# Nanobody variants against a TetR/AcrR family regulator

The target was a TetR/AcrR family transcriptional regulator from Oceanospirillaceae.

Target sequence: MARPAEFDRKEVLDKAMKVFWRTGYTATSVTDLVNATDLKPGSIYGAFNSKRGLFLEVIDAYANNSLTRIQHCMEQRDSAIESIHLFFSRMTEEISCDTIGKGCLMINTLLELATEDDEVRERVTQYLNQIEHHLYLTLEKGRLNGELQPDTDTESLAKMLMTGIWGLRVLSTTRPDPSVYPGVVSHLLSAIPAIH

Starting nanobody, numbered sequentially along the chain: EVQLVESGGGLVKPGGSLRLSCAASGFIFRIYNMAWFRQAPGKEREFVSAITYDGSTYYADSVKGRFTISRDNAKNSLYLQMNSLRAEDTAVYYCARLLYGTVTVSVRQVDYWGQGTLVTVSS

In silico complex, binder last:
């Protein structure tokens, strides 16, 4: 007699992510998660300890996908400036296709939970700092290889670009016509002090 | 999946005309700068023409006045009208989507390439 199949943890996380992304942590019930994942409540608690445990794993999965994407973009071009343009092109493509305006799960989580849950705040903050650090390392490569002015404050510039990413992700929740994005991105990236 | 599919290439006599088309799918066409490049046998791929998302056009000196780039955002299509064709215009012509914020003569600024369509100008 065959045992019931074990659930696919990645598939469960992907399904739960869709629910949390659309509805938020607080408003998502265990029943919502049961319906989305086809797991019984006992299976959720057994595998993830709690709704919060499942949510933290969803955040980790989302954040690691984001880190993989920025790392991949920074590896595709020899030029630091072209790498940053590529990253913003991929992000803009993603948000242009976000017709329901989900935004960024990490930013949404901070806005919902940062004042109530120090562990969630710190965990998300660490991931966002890693994304910023990829921007910084890429800008510093560009400064050292002569693409940017030698006195460029690459740390401050990385923070400015990260703020721009936050702004674009929040703007996308207003469901604008995607034609707004090329101009905004162009102005953001024009702040990079390139040497021609 | 981003796809760019060129058509309209063929054999034409010097002085003739051809119109190339590029059908775009898998992305929001109207917000991207687009370009045509070409590659003659034994030569490097070179810039021909570009059109920005908002309609500004750019041309290589060798084609200026003879070629016209255009786009139809409703049909997700890019066009190149080639008039007064010369033997040196013989090449494979490529549709290209450019990186955000770029309009350039450089292949390094291309994000996605089409498969190409052959244009032969035979005397």
């Amino acid at each position: 007699m065959a045992r019931p199949a074990e659930f696919d943890r990645k598939e469960v996380l992907d399904k739960a992510m869709k629910v949390f992304w659309r509805t938020g942590y607080t408003a998502t019930s265990v029943t919502d998660l049961v319906n989305a994942t086809d797991l019984k409540p006992g299976s959720i608690y057994g595998a993830f300890n709690s709704k919060r445990g499942l949510f933290l794993e969803v955040i980790d999965a989302y954040a690691n996908n984001s880190l993989t994407r920025i790392q991949h973009c920074m590896e595709q071009r020899d030029s630091a400036i072209e790498s940053i343009h590529l990253f913003f092109s991929r992000m803009t493509e993603e948000i242009s296709c976000d017709t329901i305006g989900k935004g960024c799960l990490m930013i949404n989580t901070l806005l919902e939970l940062a004042t109530e849950d120090d562990e969630v705040r710190e965990r998300v903050t660490q991931y966002l700092n890693q994304i910023e650090h990829h921007l910084y390392l890429t800008l510093e490569k560009g400064r050292l290889n002569g693409e940017l002015q030698p006195d460029t404050d690459t740390e401050s510039l990385a923070k400015m670009l990260m703020t721009g990413i936050w702004g674009l992700r929040v703007l996308s929740t207003t469901r604008p016509d995607p034609s707004v994005y090329p101009g905004v991105v162009s102005h953001l990236l024009s702040a990079i002090p390139a040497i021609h | 999946e981003v796809q760019l599919v060129e058509s309209g290439g063929g054999l034409v006599k010097p002085g003739g005309s051809l119109r190339l088309s590029c059908a775009a799918s898998g992305f929001i066409f109207r917000i991207y700068n687009m370009a045509w490049f070409r590659q003659a046998p034994g030569k490097e791929r070179e810039f021909v023409s570009a059109i920005t998302y908002d309609g500004s056009t750019y041309y290589a000196d060798s084609v200026k006045g003879r070629f016209t780039i255009s786009r139809d955002n409703a049909k997700n299509s890019l066009y190149l009208q080639m008039n007064s064709l010369r033997a040196e215009d013989t090449a494979v012509y490529y549709c290209a989507r450019l990186l955000y914020g770029t309009v350039t003569v450089s292949v390094r600024q291309v994000d996605y390439w089409g498969q190409g369509t052959l244009v032969t100008v035979s005397s």

Every structure and every verdict on binding came from computation, not measurement.

## Y100R

Y100R, in the nanobody's CDR3, was predicted to be very harmful relative to the starting design, the first incumbent. Tyr100 had rested against the target's Ser89, Thr92, Pro182 and Val185, with backbone hydrogen bonds to His85 and Ser89. The arginine variant could not be placed reliably, perhaps because this largely nonpolar patch offered little compensation for burying a charge.

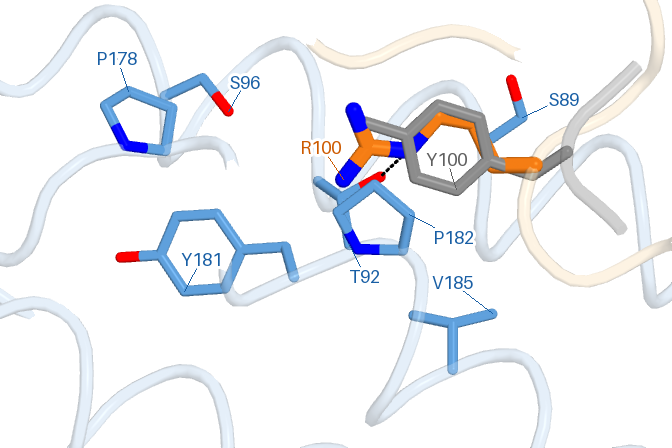
Y100R, with the old side chain in gray, the new one in orange and target residues, including Ser89, Thr92, Pro182 and Val185, in blue. Each close-up shows one of several predicted models, with close polar atoms joined by dashes; a bond that most other predictions lack is treated as absent in the text.

## I31R

With I31R in CDR1, predicted affinity decreased sharply. Ile31 had lain against the target's Pro178, Ser179 and Pro182, and no dependable binding mode emerged after the mutation. Proline rings present a hydrocarbon surface, which probably suited a compact aliphatic group better than a long, charged one.

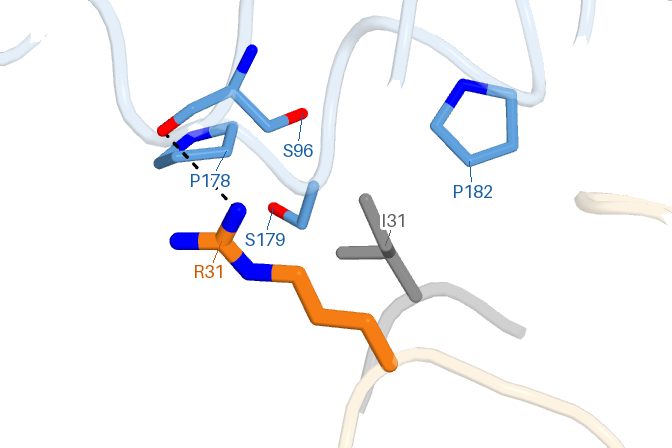
I31R beside the target's Ser96, Pro178, Ser179 and Pro182.

## Y53L

The CDR2 variant Y53L underperformed badly in silico. Tyr53 had leaned on the target's Pro182, whereas the position of the leucine variant was uncertain. Aromatic rings often stack well on proline, and a branched side chain may have been a poor substitute for that flat face.

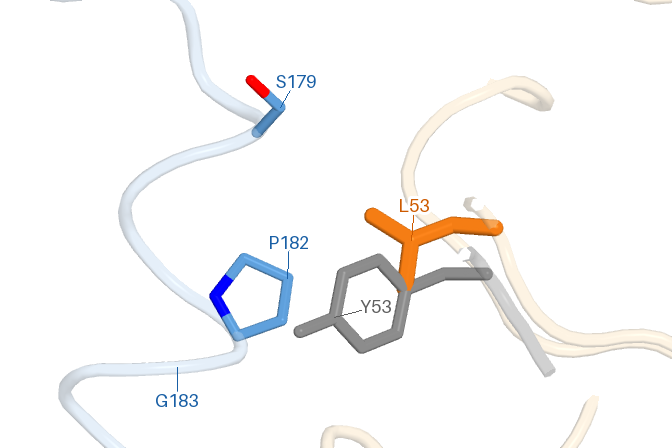
Y53L near the target's Ser179, Pro182 and Gly183.

## D111N

D111N, in CDR3, was expected to reduce affinity greatly. Asp111 had formed a salt bridge with the target's Arg90, and the variant yielded no trustworthy complex. Because asparagine is similar in size but neutral, the charge was the likely requirement. It may also have eased repulsion between that arginine and the binder's nearby Arg97.

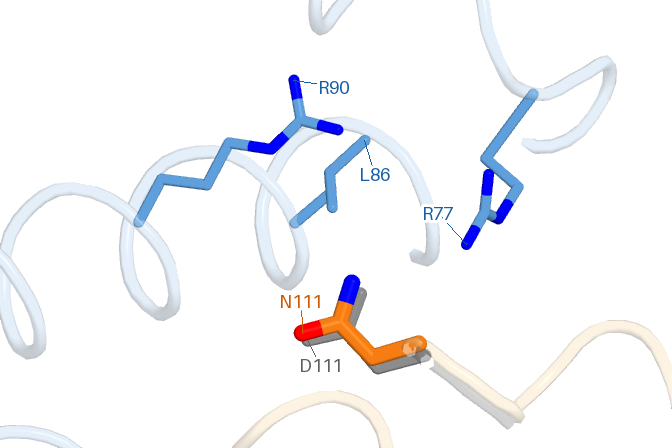
D111N with the target's Arg77, Leu86 and Arg90.

## G101F

The CDR3 mutation G101F gave a variant far inferior by the score. Gly101 had only grazed the target's His85, and with phenylalanine the nanobody had no convincing placement. The ring may have been hard to accommodate, or the loop may have needed the backbone freedom of glycine.

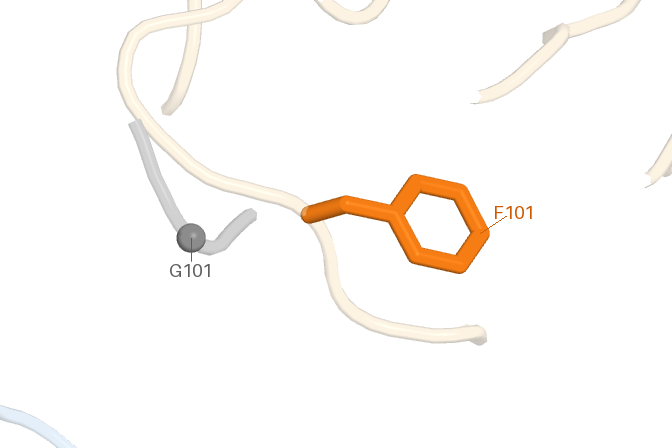
G101F, with the old binder laid onto the new pose and no target residue near enough to draw.

## R30S

Predicted affinity decreased with R30S in CDR1. Arg30 had been paired with the target's Asp177, a loop residue, in a salt bridge that a short, neutral serine cannot make. The variant's binding mode was unresolved, so it was unclear whether the loss of charge or of size mattered more.

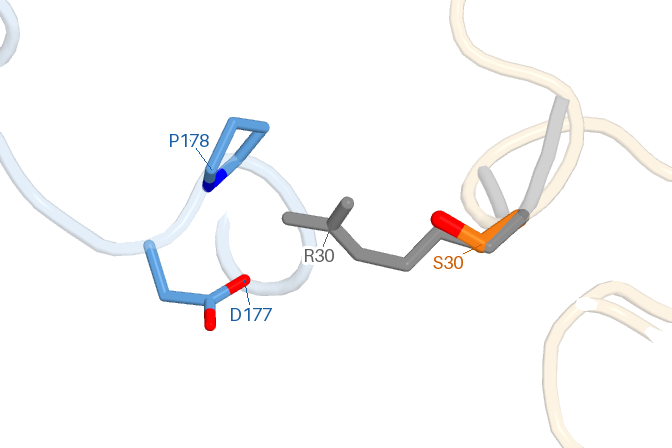
R30S next to the target's Asp177 and Pro178.

## Y112F

Y112F, at the end of CDR3, was predicted to be harmless but brought no gain, so the starting design remained the incumbent. Tyrosine and phenylalanine both merely brushed the target's Arg90, suggesting that the hydroxyl contributed little in this background.

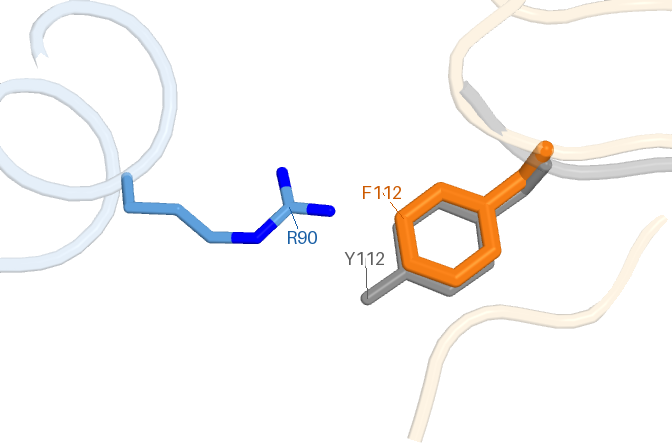
Y112F alongside the target's Arg90.

## Y100L

The CDR3 variant Y100L outperformed the starting design in silico and became the incumbent. Like tyrosine, Leu100 made backbone hydrogen bonds to the target's His85 and Ser89 and nestled against Ser89, Thr92, Pro182 and Val185. These unchanged partners did not explain the gain. A smaller aliphatic side chain may simply have fitted more comfortably, with neither a hydroxyl nor arginine's charge to accommodate.

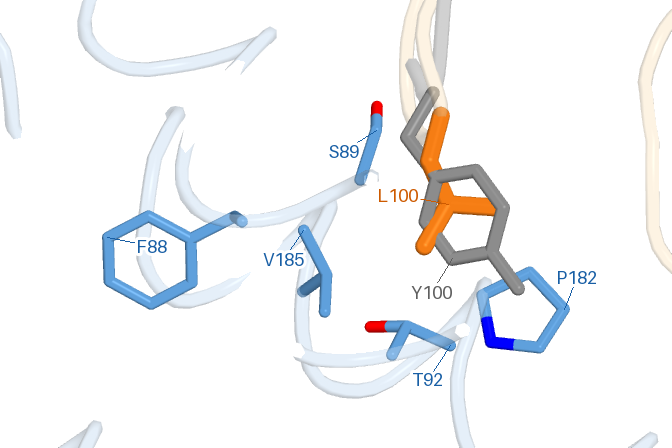
Y100L among the target's Phe88, Ser89, Thr92, Pro182 and Val185.

## G101Y

Added to the Y100L incumbent, G101Y was predicted to be harmful. Glycine had skirted the target's His85 and Ser186, while tyrosine hydrogen-bonded to His85 and pressed against it and Leu189. However, the binder's Leu99 lost its own contact with that histidine. The ring appeared to gain its interactions at the expense of the neighboring part of CDR3.

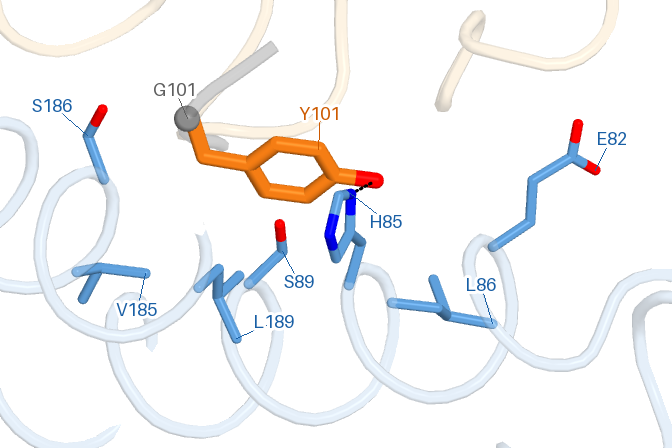
G101Y with target residues including His85, Ser186 and Leu189.

## V110D

V110D, further along CDR3, was inferior to the incumbent by the score. The backbone of Val110 had hydrogen-bonded to the target's Arg77, which aspartate scarcely reached, and the binder's Arg108 lost its backbone bond to the same residue. The binder's Asp111 also switched its salt bridge from the target's Arg90 to Arg77.

The added charge seemed to have reorganized this polar network unfavorably, even though the binder's Tyr32 gained contact with the target's Glu93 and the binder's Arg97 no longer lay close to the target's Arg90.

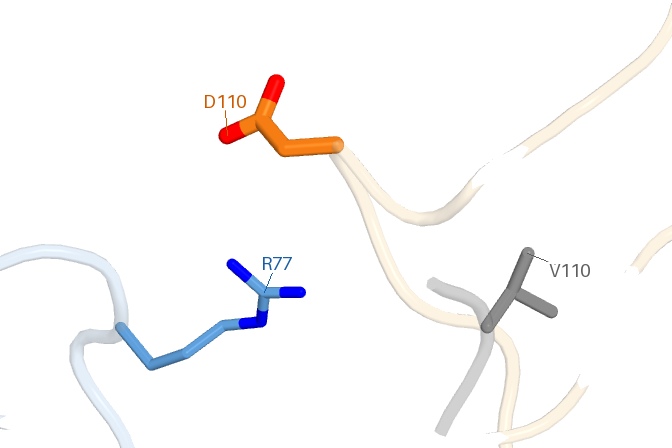
V110D and the target's Arg77, with the old binder superimposed on the new pose.

## Y53G

Removing a CDR2 side chain through Y53G was expected to reduce affinity. Tyrosine had covered the target's Pro182, and glycine made no lasting contact in its place. Together with the leucine result, this suggested that the ring itself was useful.

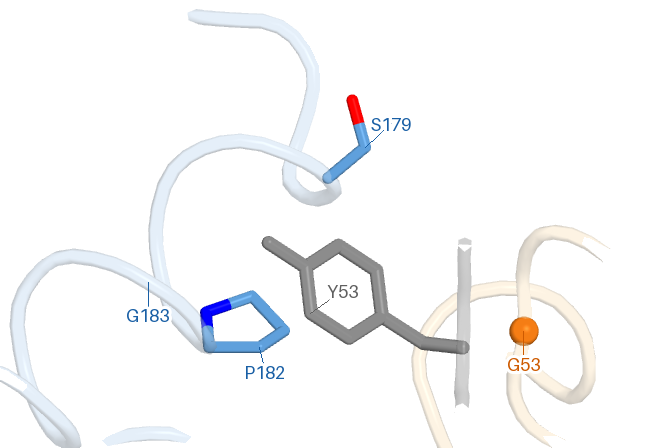
Y53G beside the target's Ser179, Pro182 and Gly183.

## Y32F

With Y32F in CDR1, predicted affinity increased, and Y32F/Y100L became the incumbent. Tyr32 had made only glancing contact with the target's Ser89 and Glu93, whereas Phe32 settled against Glu93. Meanwhile, the binder's Ile31 lost its packing against the target's Ser179. Without a hydroxyl to solvate, the ring may have approached the glutamate side chain more easily.

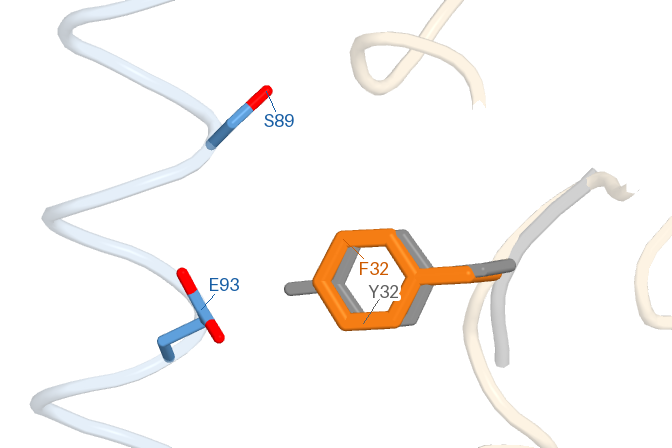
Y32F facing the target's Ser89 and Glu93.

## S106T

S106T, in CDR3, was predicted to be helpful and was carried forward, making Y32F/Y100L/S106T the incumbent. Neither serine nor threonine engaged the target consistently, and the binder's Thr102 lost contact with the target's His85, so the contacts did not account for the gain. One possibility was that the β-branched threonine restricted the loop to a more suitable shape.

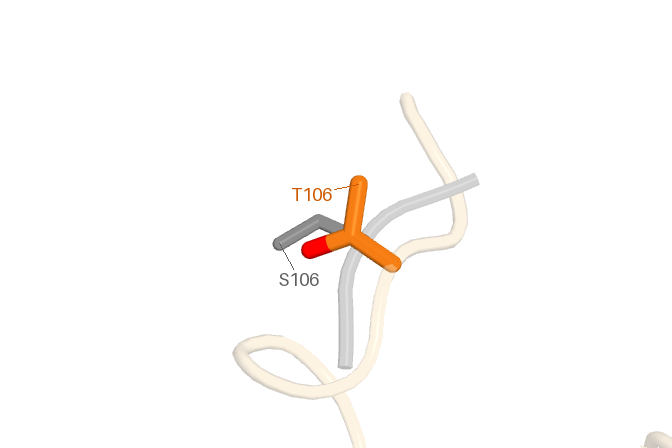
S106T, with no target residue close enough to be drawn.

## L99K

The CDR3 variant L99K fell far below the incumbent by the score. Leu99 had been seated against the target's His85 and Leu86, and no reliable complex was obtained with lysine. Its charged amine was probably costly to remove from water at a site that had suited a branched hydrocarbon.

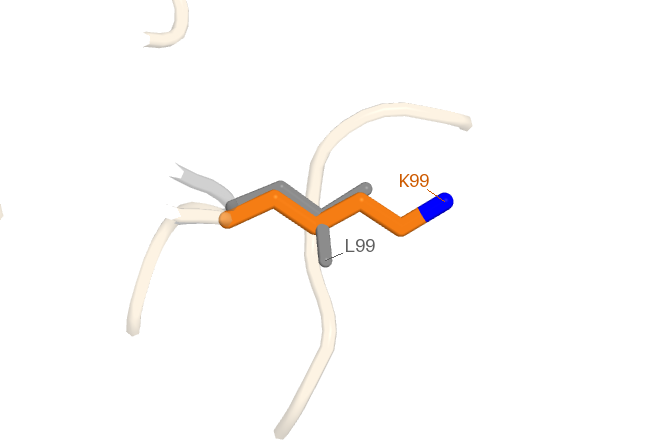
L99K, with the old binder overlaid on the new pose and no target residue within drawing range.

## G101Y on Y32F/Y100L/S106T

In this background, G101Y underperformed the incumbent in silico. Where glycine had lightly touched the target's His85 and Ser186, tyrosine spread over both and reached Leu189 and Ser190. The binder's Leu100 also picked up contact with the target's Pro182, which it lacked in this incumbent.

In exchange, the target's His85 lost both its packing with the binder's Leu99 and its backbone hydrogen bond with Leu100. A hydrogen bond that the binder's Tyr112 had by then formed with the target's Arg90 disappeared too. Once more, the added surface apparently failed to repay the disruption.

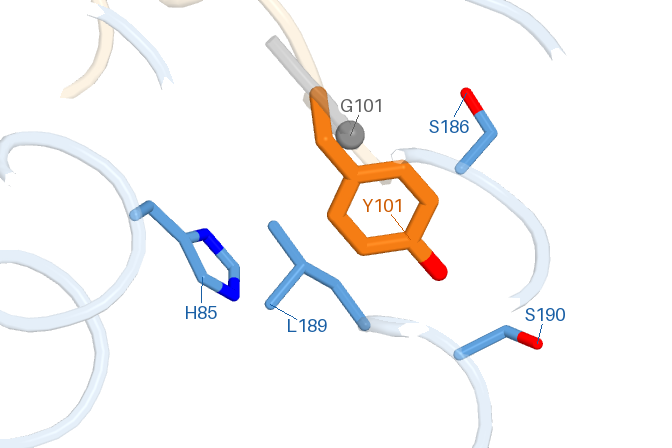
G101Y with the target's His85, Ser186, Leu189 and Ser190.

## L100Y

Restoring tyrosine in CDR3 through L100Y caused a large decrease in predicted affinity. Tyr100 kept leucine's backbone hydrogen bonds and its packing against the target's Ser89, Thr92 and Val185, and added Pro182. The binder's Ile28 and Ile31 even gained contacts with the target's Pro178 and Ser179, respectively.

Nothing in these contacts explained the decline. It did agree with the earlier comparison of leucine and tyrosine, suggesting that the quality of fit mattered more here than the extent of contact.

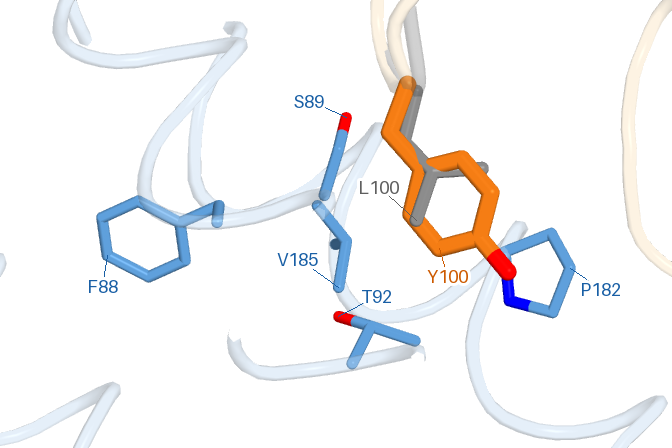
L100Y amid the target's Phe88, Ser89, Thr92, Pro182 and Val185.

## R30H

R30H, in CDR1, left predicted affinity about the same, and the incumbent was retained. The salt bridge to the target's Asp177 gave way to marginal contact with Asp177 and Ser179, so the ion pair appeared dispensable here. Histidine may have supplied bulk that serine lacked, although the two were tried in different backgrounds.

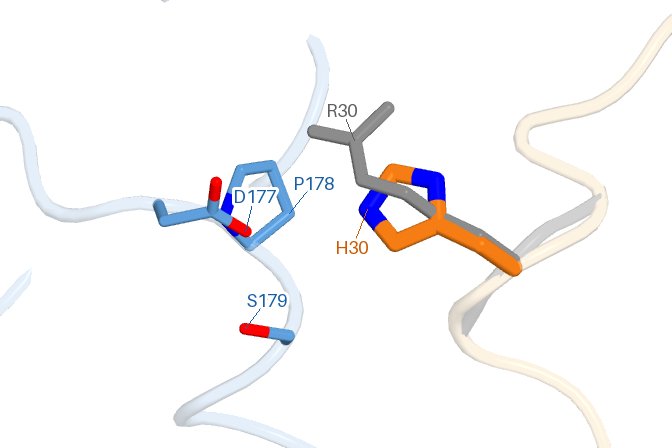
R30H near the target's Asp177, Pro178 and Ser179.

## G101F on Y32F/Y100L/S106T

On this incumbent, G101F was predicted to be severely harmful. In place of glycine's faint contacts with the target's His85 and Ser186, phenylalanine lay against His85, Phe88, Ser89, Pro182, Val185, Ser186 and Leu189. Yet the binder's Leu99 parted from the target's His85, and the binder's Leu100 lost both its backbone bond to that histidine and its packing against the target's Val185. The ring seemed to compete with the adjacent leucines for the same surface, in keeping with the poor showing of every aromatic variant at this position.

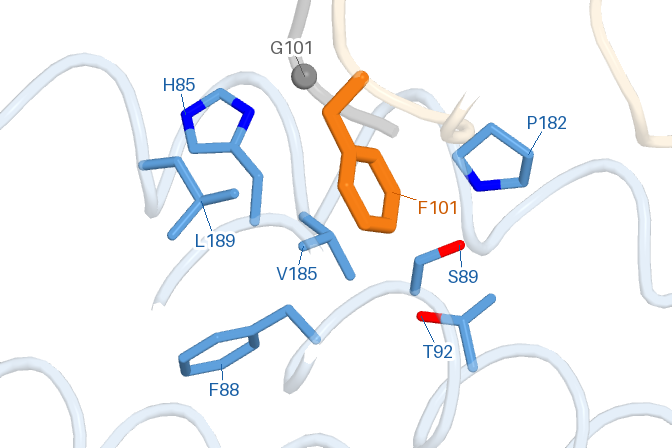
G101F among target residues including His85, Phe88, Ser89, Pro182, Val185 and Leu189.

## Y32F/Y100L/S106T

The best design overall was Y32F/Y100L/S106T. It was far superior to the starting nanobody by the score, and its interface was predicted with confidence.

Final sequence: EVQLVESGGGLVKPGGSLRLSCAASGFIFRIFNMAWFRQAPGKEREFVSAITYDGSTYYADSVKGRFTISRDNAKNSLYLQMNSLRAEDTAVYYCARLLLGTVTVTVRQVDYWGQGTLVTVSS

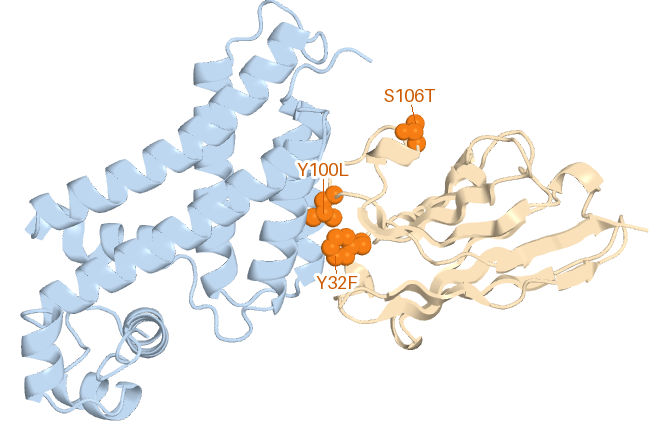
The whole final complex, with the target in pale blue, the binder in pale orange and the side chains that differ from the start as orange spheres.

## What the predictions favored

On the target's helical face, the predictions favored a pair of CDR3 leucines followed by glycine. Leu99 covered the target's His85 and Leu86, while Leu100 fitted against the target's Ser89, Thr92 and Val185 and made backbone hydrogen bonds to His85 and Ser89. Nonpolar and aromatic groups from the other loops extended this patch: Ile28 on the target's Ser96, Ile31 on its Pro178 and Pro182, Tyr53 on its Pro182, and phenylalanine in preference to tyrosine at position 32 on its Glu93. Away from direct contact, threonine was preferred to serine at binder position 106.

Among polar interactions, the models favored a negative charge at binder position 111, opposite the target's Arg90, and intact backbone hydrogen bonds from the binder's Arg108 and Val110 to the target's Arg77. The binder's Arg97 paired with the target's Glu93 but was never varied. Binder position 30 accepted arginine or histidine, and position 112 tolerated phenylalanine in the starting design, before Tyr112 had acquired its hydrogen bond.

The predictions argued against positive charge at binder positions 31, 99 and 100, aspartate at 110, asparagine at 111, serine at 30 and loss of the ring at 53. They also disfavored tyrosine at 100 and either aromatic residue tried at 101, even when those larger side chains touched more of the target.